# Reading a nanobody interface, substitution by substitution

The target is an EVE domain-containing protein.

Target sequence: MPYFLFKTEPDVYSFDNFLHDQETIWDNVTNPQAVKFLREMPKGTKWIFYHTGDERRAVGTGTVLSVDPTDPKVPIVKVKVGKPLKTPKTLAEIKANPIFAQSPLVIIGRLSVVPLTEDQWDWFLILQLQIEDRRS

Starting nanobody, numbered sequentially along its chain: DVQLVESGGGLVQAGGSLRLSCAASGFTEEVFFEYWGRQAPGKGREWVSDIEAASGSTYYASSVKGRFTISRDNAKNTLYLQMNNLKPEDTALYYCVKFLESGLTLRLVWGQGTQVTVSS

Modelled complex:
Amino acid sequence: MPYFLFKTEPDVYSFDNFLHDQETIWDNVTNPQAVKFLREMPKGTKWIFYHTGDERRAVGTGTVLSVDPTDPKVPIVKVKVGKPLKTPKTLAEIKANPIFAQSPLVIIGRLSVVPLTEDQWDWFLILQLQIEDRRS
Amino acid sequence: DVQLVESGGGLVQAGGSLRLSCAASGFTEEVFFEYWGRQAPGKGREWVSDIEAASGSTYYASSVKGRFTISRDNAKNTLYLQMNNLKPEDTALYYCVKFLESGLTLRLVWGQGTQVTVSS
Repeated sequence: MPYFLFKTEPDVYSFDNFLHDQETIWDNVTNPQAVKFLREMPKGTKWIFYHTGDERRAVGTGTVLSVDPTDPKVPIVKVKVGKPLKTPKTLAEIKANPIFAQSPLVIIGRLSVVPLTEDQWDWFLILQLQIEDRRS
Repeated sequence: DVQLVESGGGLVQAGGSLRLSCAASGFTEEVFFEYWGRQAPGKGREWVSDIEAASGSTYYASSVKGRFTISRDNAKNTLYLQMNNLKPEDTALYYCVKFLESGLTLRLVWGQGTQVTVSS
């Protein structure tokens, strides 16, 4: 199962906007490589919602509901909001973690749809979950 | 096996020029992104320049903008960095990186680097 990170400017579309809407079309992605990733995503793909600009931090999650690839240059990607991150993760924290040393996220800042490894996904989520609520 | 081989480094006086090459072979994946970085002795890695494979768009760090030019020759599968008006602070190990795409996965491949030394 692939994992991704989607970037947005919070002044244009914030995670709070996404929480209010519950579902939206993820649009305004023009970079051809990012568009290719969106066009090929399976239903149920989970992703990290990342605020760019002055914030530069991951703030929440989302899930892909559907992809209509009829126009390959402009796929229609329907998404549903997931959960806020209890502890948002800044770009500085991401850069400091060696599991991201080879990630486009820390190497190529302009890419707005970024694939994540399972270890990178777990780092965003497991720390949030494991602080208070695990172990048998 | 993927091979990235940098060449064109060397010792040059300030104000001089060098052209770095990064020859690539041994992969079938689409190239997603091509990148020049550098690492000065005792310092962290620094992004220098990159080129987007699909658009051909080029980008530069502010410290090299106007002096360095990234380009590629698709027929030779080779990435270049033309470095003009070199300064002592440009002294570093220069390396290329390719992001290779297969489906929804990316694979990062690094070259070994070529040394550039700029004397005053």

Every structure and binding outcome here is a computer prediction, and none comes from an experiment.

## The binder's CDR2 and CDR3 loops

Problem: If we change the binder's glutamate 52 to serine, does it hold the target more firmly?

Solution: No, it is predicted to hold less firmly. Neither version can be placed reliably on the target, so contacts cannot explain the difference. The starting design remains our template, the best design so far, on which the next is built.

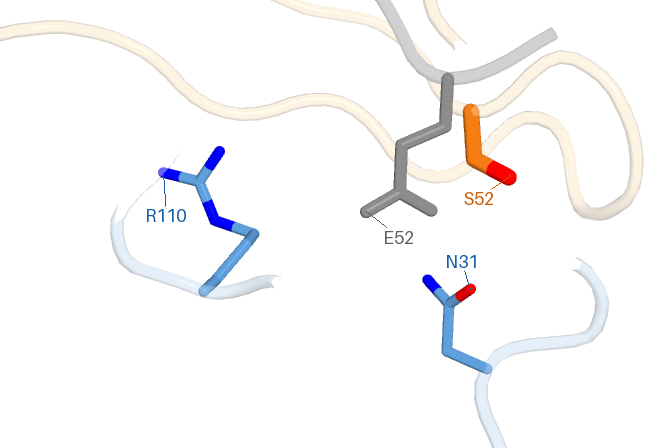
Binder glutamate 52 to serine near target Asn31 and Arg110, with the old side chain gray, the new one orange and target residues blue. These views use one predicted model apiece and draw its polar contacts as dashes; the text goes by what most predictions agree on, which may be fewer bonds.

Problem: Briefly, what does changing binder leucine 104 to asparagine do to binding?

Solution: It impairs predicted binding. A hydrophobic side chain in CDR3 becomes a polar amide, but the binding geometry is uncertain before and after, so we cannot say what is lost. The template stays.

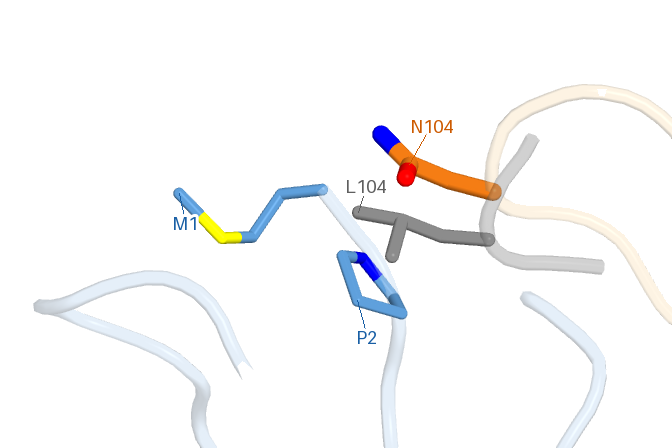
Binder leucine 104 to asparagine near target Met1 and Pro2, with the old binder superimposed on the new pose.

Problem: In your view, is binder leucine 108 to proline a gain or a loss for binding?

Solution: Seemingly a gain, and a large one by prediction. The nanobody now takes a well-defined position, with its Pro108 against target Gln102. Proline restricts the backbone, so it may hold CDR3 in a shape that fits the target, which could matter more than its own contact. This design becomes the template.

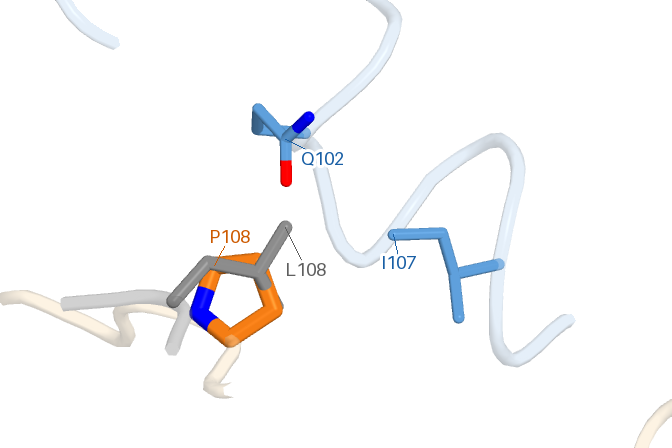
Binder leucine 108 to proline, with target Gln102 and Ile107.

Problem: Is binding preserved, improved or reduced after changing binder phenylalanine 99 to leucine?

Solution: Reduced, in the model. Phe99 lies against target Pro104, Ile107 and Ile108, whereas leucine only grazes the isoleucines. Leucine is hydrophobic too, but apparently lacks the ring's reach and breadth. A new contact between binder Phe32 and target Lys36 does not make up the difference, and we keep Phe99.

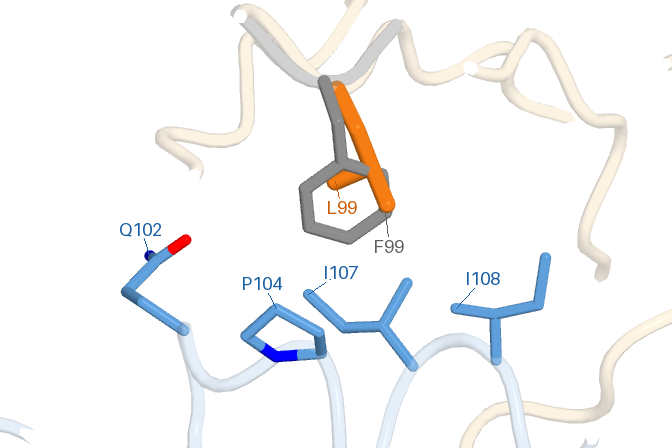
Binder phenylalanine 99 to leucine, with target Gln102, Pro104, Ile107 and Ile108.

Problem: With glutamate 101 changed to tyrosine, does the binder retain less affinity than the template?

Solution: No, it is predicted to hold more. Glu101 forms a salt bridge with target Lys36, but also sits near the like charge of target Glu40. Tyrosine still rests on Lys36, reaches target Phe37 and hydrogen bonds to Glu40, plausibly turning a repulsion into an attraction.

Meanwhile, binder Glu30 takes over the salt bridge, and binder Phe32 gains contact with target Lys36 and a backbone hydrogen bond to target Gln33. Tyr101 joins the template.

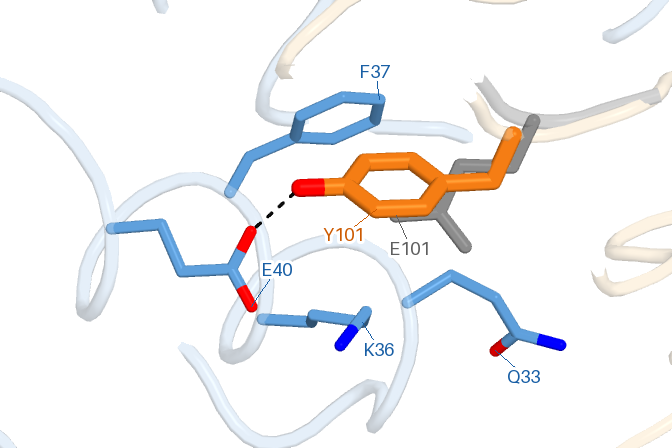
Binder glutamate 101 to tyrosine, with target Gln33, Lys36, Phe37 and Glu40.

Problem: Does shortening the binder's glutamate 52 to aspartate hurt binding?

Solution: No, computed binding is essentially unchanged. Glutamate hydrogen bonds to target Asn31 and lies against target Arg110 in a salt bridge. Aspartate keeps the Asn31 bond and loses the arginine, but adds a hydrogen bond to target Gln33, which may compensate. The bridge from binder Glu30 to target Lys36 also disappears. We keep Glu52.

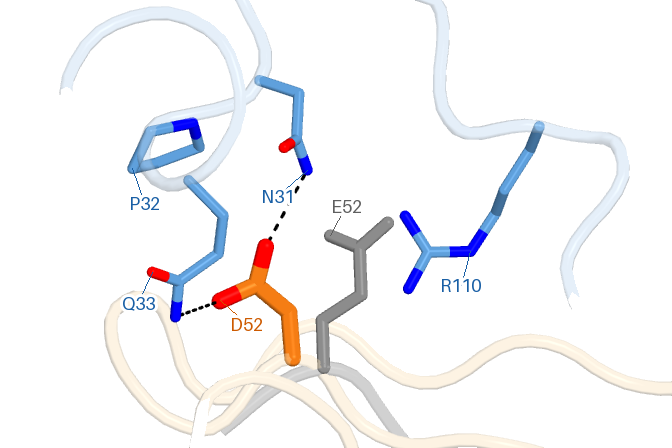
Binder glutamate 52 to aspartate, with target Asn31, Pro32, Gln33 and Arg110.

Problem: Suppose we change binder leucine 104 to phenylalanine. Is the target held more firmly?

Solution: No, the expected grip is about as firm as before. Leucine nestles among target Pro2, Phe4, Phe37, Glu40 and Met41. The ring covers much the same ground, trading Phe37 for target Pro42, while binder Glu30 again loses its salt bridge. This largely nonpolar patch seems to accept either hydrophobic side chain. Leu104 stays.

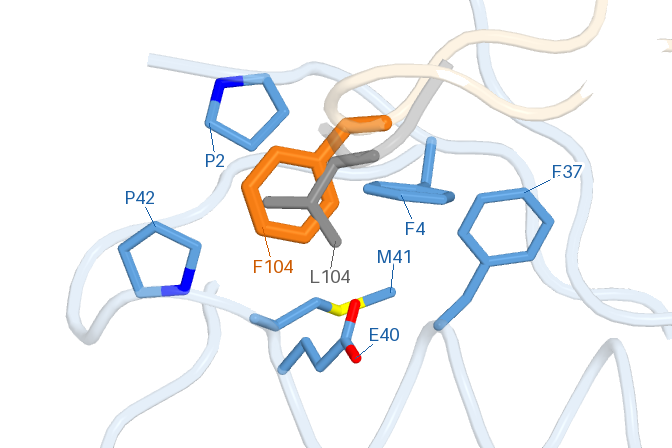
Binder leucine 104 to phenylalanine, with target Pro2, Phe4, Phe37, Glu40, Met41 and Pro42.

## CDR1 and its neighbouring loops

Problem: In brief, what happens when the binder carries both phenylalanine 33 to proline and leucine 104 to glutamate?

Solution: Predicted binding is severely impaired. In the template, Phe33 touches target Gln33, Ile108 and Leu111, and Leu104 occupies the patch around target Phe4. The new design has no dependable placement at all. Losing the ring, constraining CDR1 or bringing a charge to a greasy surface could each contribute, and this design cannot separate them. Neither substitution is kept.

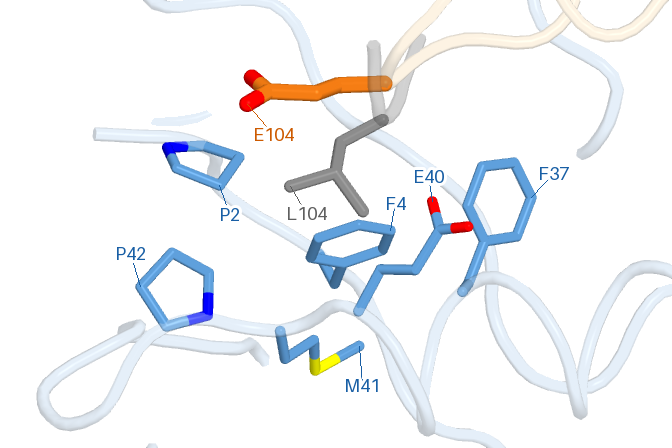
Binder leucine 104 to glutamate, with target Pro2, Phe4, Phe37, Glu40, Met41 and Pro42.

Problem: Would you call binder phenylalanine 33 to serine, on its own, a gain or a loss?

Solution: Seemingly a loss, and the computed loss is large. Serine only brushes target Ile108 and gives up target Gln33 and Leu111. Binder Phe32 shifts from target Lys36 to Ile108 and Leu111, as though filling the vacancy. Binder Tyr101 loses its bond to target Glu40, and binder Leu104 leaves target Phe37, suggesting that the ring also helps seat CDR3. Phe33 stays.

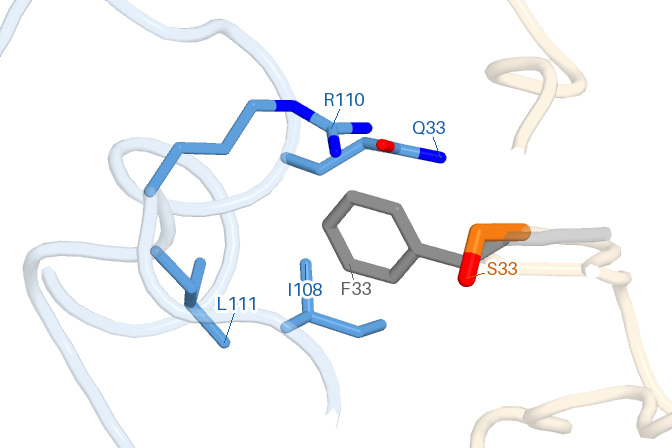
Binder phenylalanine 33 to serine, with target Gln33, Ile108, Arg110 and Leu111.

Problem: Does changing binder alanine 54 to glutamate leave binding preserved, improved or reduced?

Solution: Preserved, according to the prediction. Alanine, in CDR2, rests on target Pro32, while glutamate merely skims Pro32 and its neighbour Gln33. Elsewhere, binder Tyr35 gains contact with target Ile108, and binder Phe32 loses its backbone bond to target Gln33. Position 54 may lie at the rim, where a charge can remain in water. The template is unchanged.

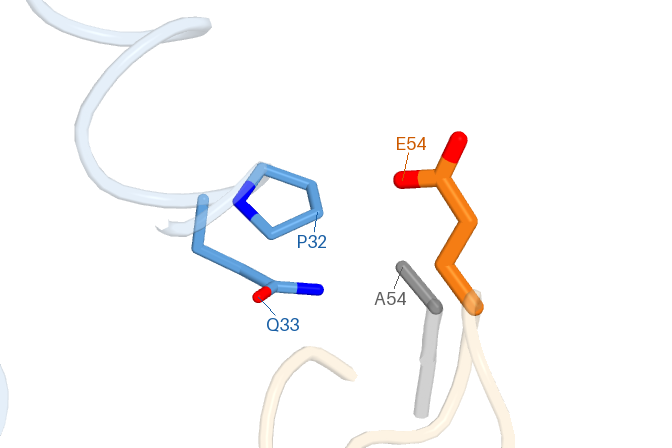
Binder alanine 54 to glutamate, with target Pro32 and Gln33.

Problem: Does the design with binder aspartate 50 changed to serine retain less affinity than the template?

Solution: Yes, it is expected to retain far less. Asp50, in CDR2, sits against target Ile108 and forms a salt bridge with target Arg110. With serine, the model no longer settles on a reliable arrangement. A neutral hydroxyl probably cannot replace the charge pairing, and we keep Asp50.

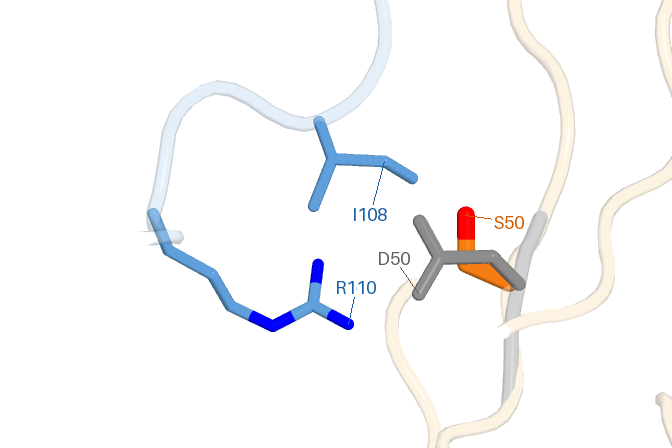
Binder aspartate 50 to serine near target Ile108 and Arg110, with the variant superimposed on the template's pose.

Problem: Do phenylalanine 32 to alanine and glycine 103 to serine, made together in the binder, hurt binding?

Solution: No, they are predicted to help. Alanine still touches target Gln33, though it gives up Phe32's backbone bond to that residue and its contacts with target Lys36 and Phe37. Position 103 makes no lasting target contact in either form. Elsewhere, binder Glu52 now meets target Pro32, and binder Leu106 meets target Gln33.

Removing a bulky ring may let the loops settle closer, or serine may steady CDR3, so neither substitution can claim the credit alone. Both enter the template.

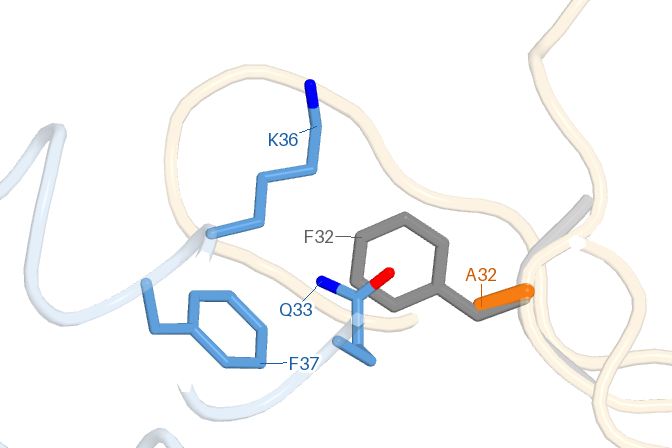
Binder phenylalanine 32 to alanine, with target Gln33, Lys36 and Phe37.

## Around the target's Gln33 and Arg110

Problem: If we change the binder's glutamate 30 to leucine and glutamate 52 to serine, does it hold on more firmly?

Solution: No, far less firmly in the model. Glu30 pairs with target Lys36. Glu52 pairs with target Arg110, touches target Pro32, and hydrogen bonds to the target's Asn31 and Gln33 backbone. Neither replacement keeps a stable contact.

Position 52 is the likelier cause, since serine there also weakens the starting design's predicted binding, whereas other designs lose the Glu30 bridge at no evident cost. That remains an inference, and both glutamates stay.

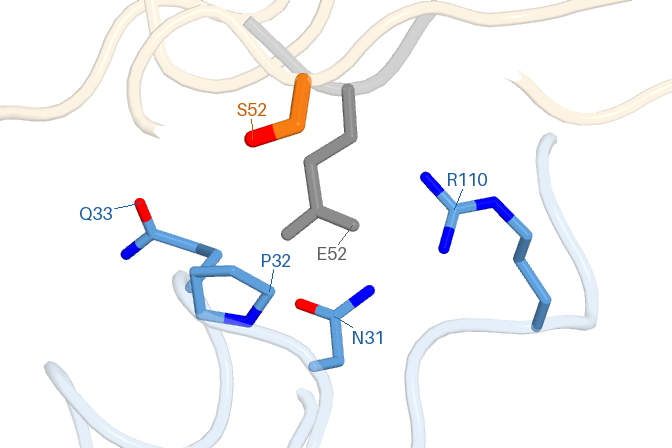
Binder glutamate 52 to serine, with target Asn31, Pro32, Gln33 and Arg110.

Problem: Briefly, how does binder phenylalanine 33 to glycine affect binding?

Solution: It impairs modelled binding. In this template the ring lies against target Gln33, Ile108, Arg110 and Leu111. Glycine has no side chain to offer and maintains none of these contacts, presumably leaving that surface uncovered. The template stands.

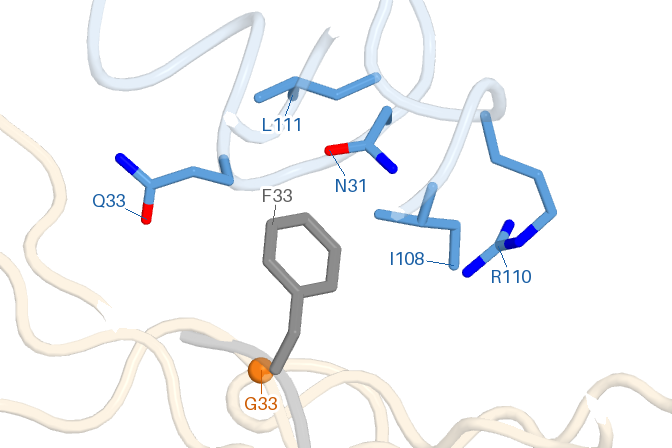
Binder phenylalanine 33 to glycine, with target Asn31, Gln33, Ile108, Arg110 and Leu111.

Problem: What is your view of binder aspartate 50 to isoleucine: gain or loss?

Solution: Seemingly a loss, predicted to be large. Isoleucine touches both target Ile108 and Arg110, but cannot form aspartate's salt bridge, and binder Glu52 slips off target Pro32. Polar serine and hydrophobic isoleucine both fare badly here, which points to the negative charge as the feature that matters. Asp50 remains.

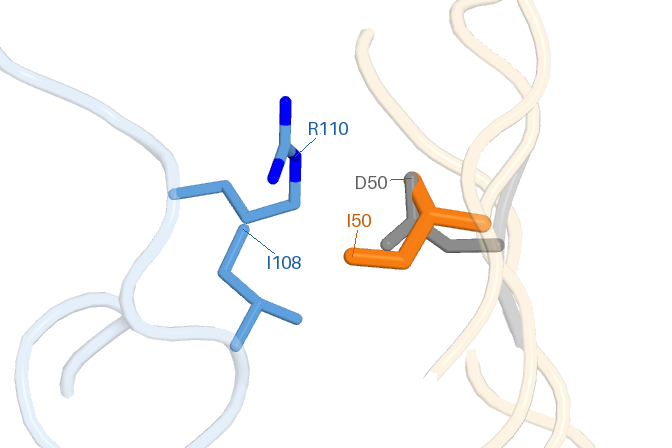
Binder aspartate 50 to isoleucine, with target Ile108 and Arg110.

Problem: Is binding preserved, improved or reduced when we change binder phenylalanine 33 to alanine?

Solution: Greatly reduced, by prediction. Of the ring's target partners, Gln33, Ile108, Arg110 and Leu111, alanine keeps only a faint touch on Ile108. Binder Glu52 also loses target Pro32. A methyl group appears too small for this surface, although the contacts do not explain why glycine suffers less. We keep Phe33.

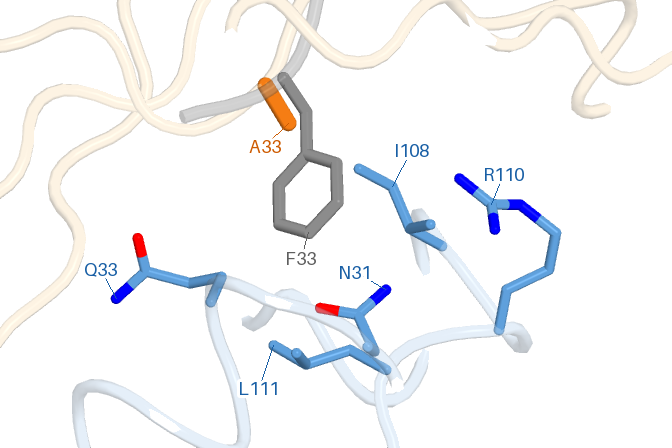
Binder phenylalanine 33 to alanine, with target Asn31, Gln33, Ile108, Arg110 and Leu111.

## The whole interface

The best design of the series carries leucine 108 to proline, glutamate 101 to tyrosine, phenylalanine 32 to alanine and glycine 103 to serine. Its interface is modelled with confidence, and its predicted binding is far better than the starting nanobody's.

Final sequence: DVQLVESGGGLVQAGGSLRLSCAASGFTEEVAFEYWGRQAPGKGREWVSDIEAASGSTYYASSVKGRFTISRDNAKNTLYLQMNNLKPEDTALYYCVKFLYSSLTLRPVWGQGTQVTVSS

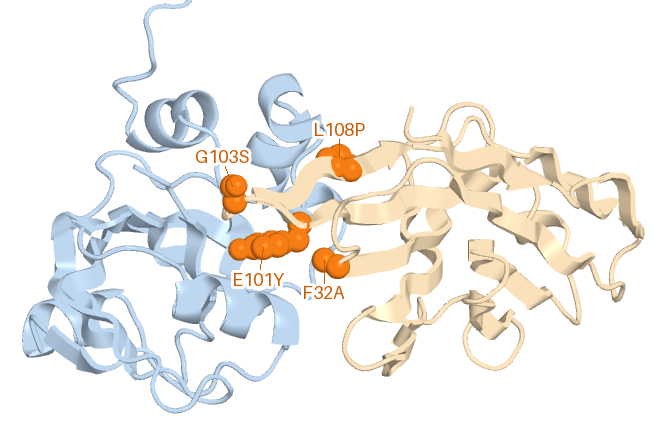
The final complex, with the target pale blue, the binder pale orange and side chains that differ from the start as orange spheres.

What, then, does this target want from a binder? The predictions favor aromatic rings over the hydrophobic surface around target Ile108, supplied by binder Phe33 and Phe99. Beside them they favor acidic side chains: binder Asp50 to pair with target Arg110, and glutamate or aspartate at binder position 52 to hydrogen bond with target Asn31.

In the binder's CDR3, they favor proline at 108, tyrosine at 101 facing target Lys36, Phe37 and Glu40, and leucine or phenylalanine at 104 on the patch around target Phe4. Binder Ala32 and Ser103 are favored as a pair, while position 54 accepts alanine or glutamate.

On the same computed evidence, a binder should avoid small side chains at 33, leucine at 99, loss of the acid at 50 or 52, a polar residue such as asparagine at 104, and a negative charge at 101 beside the target's Glu40.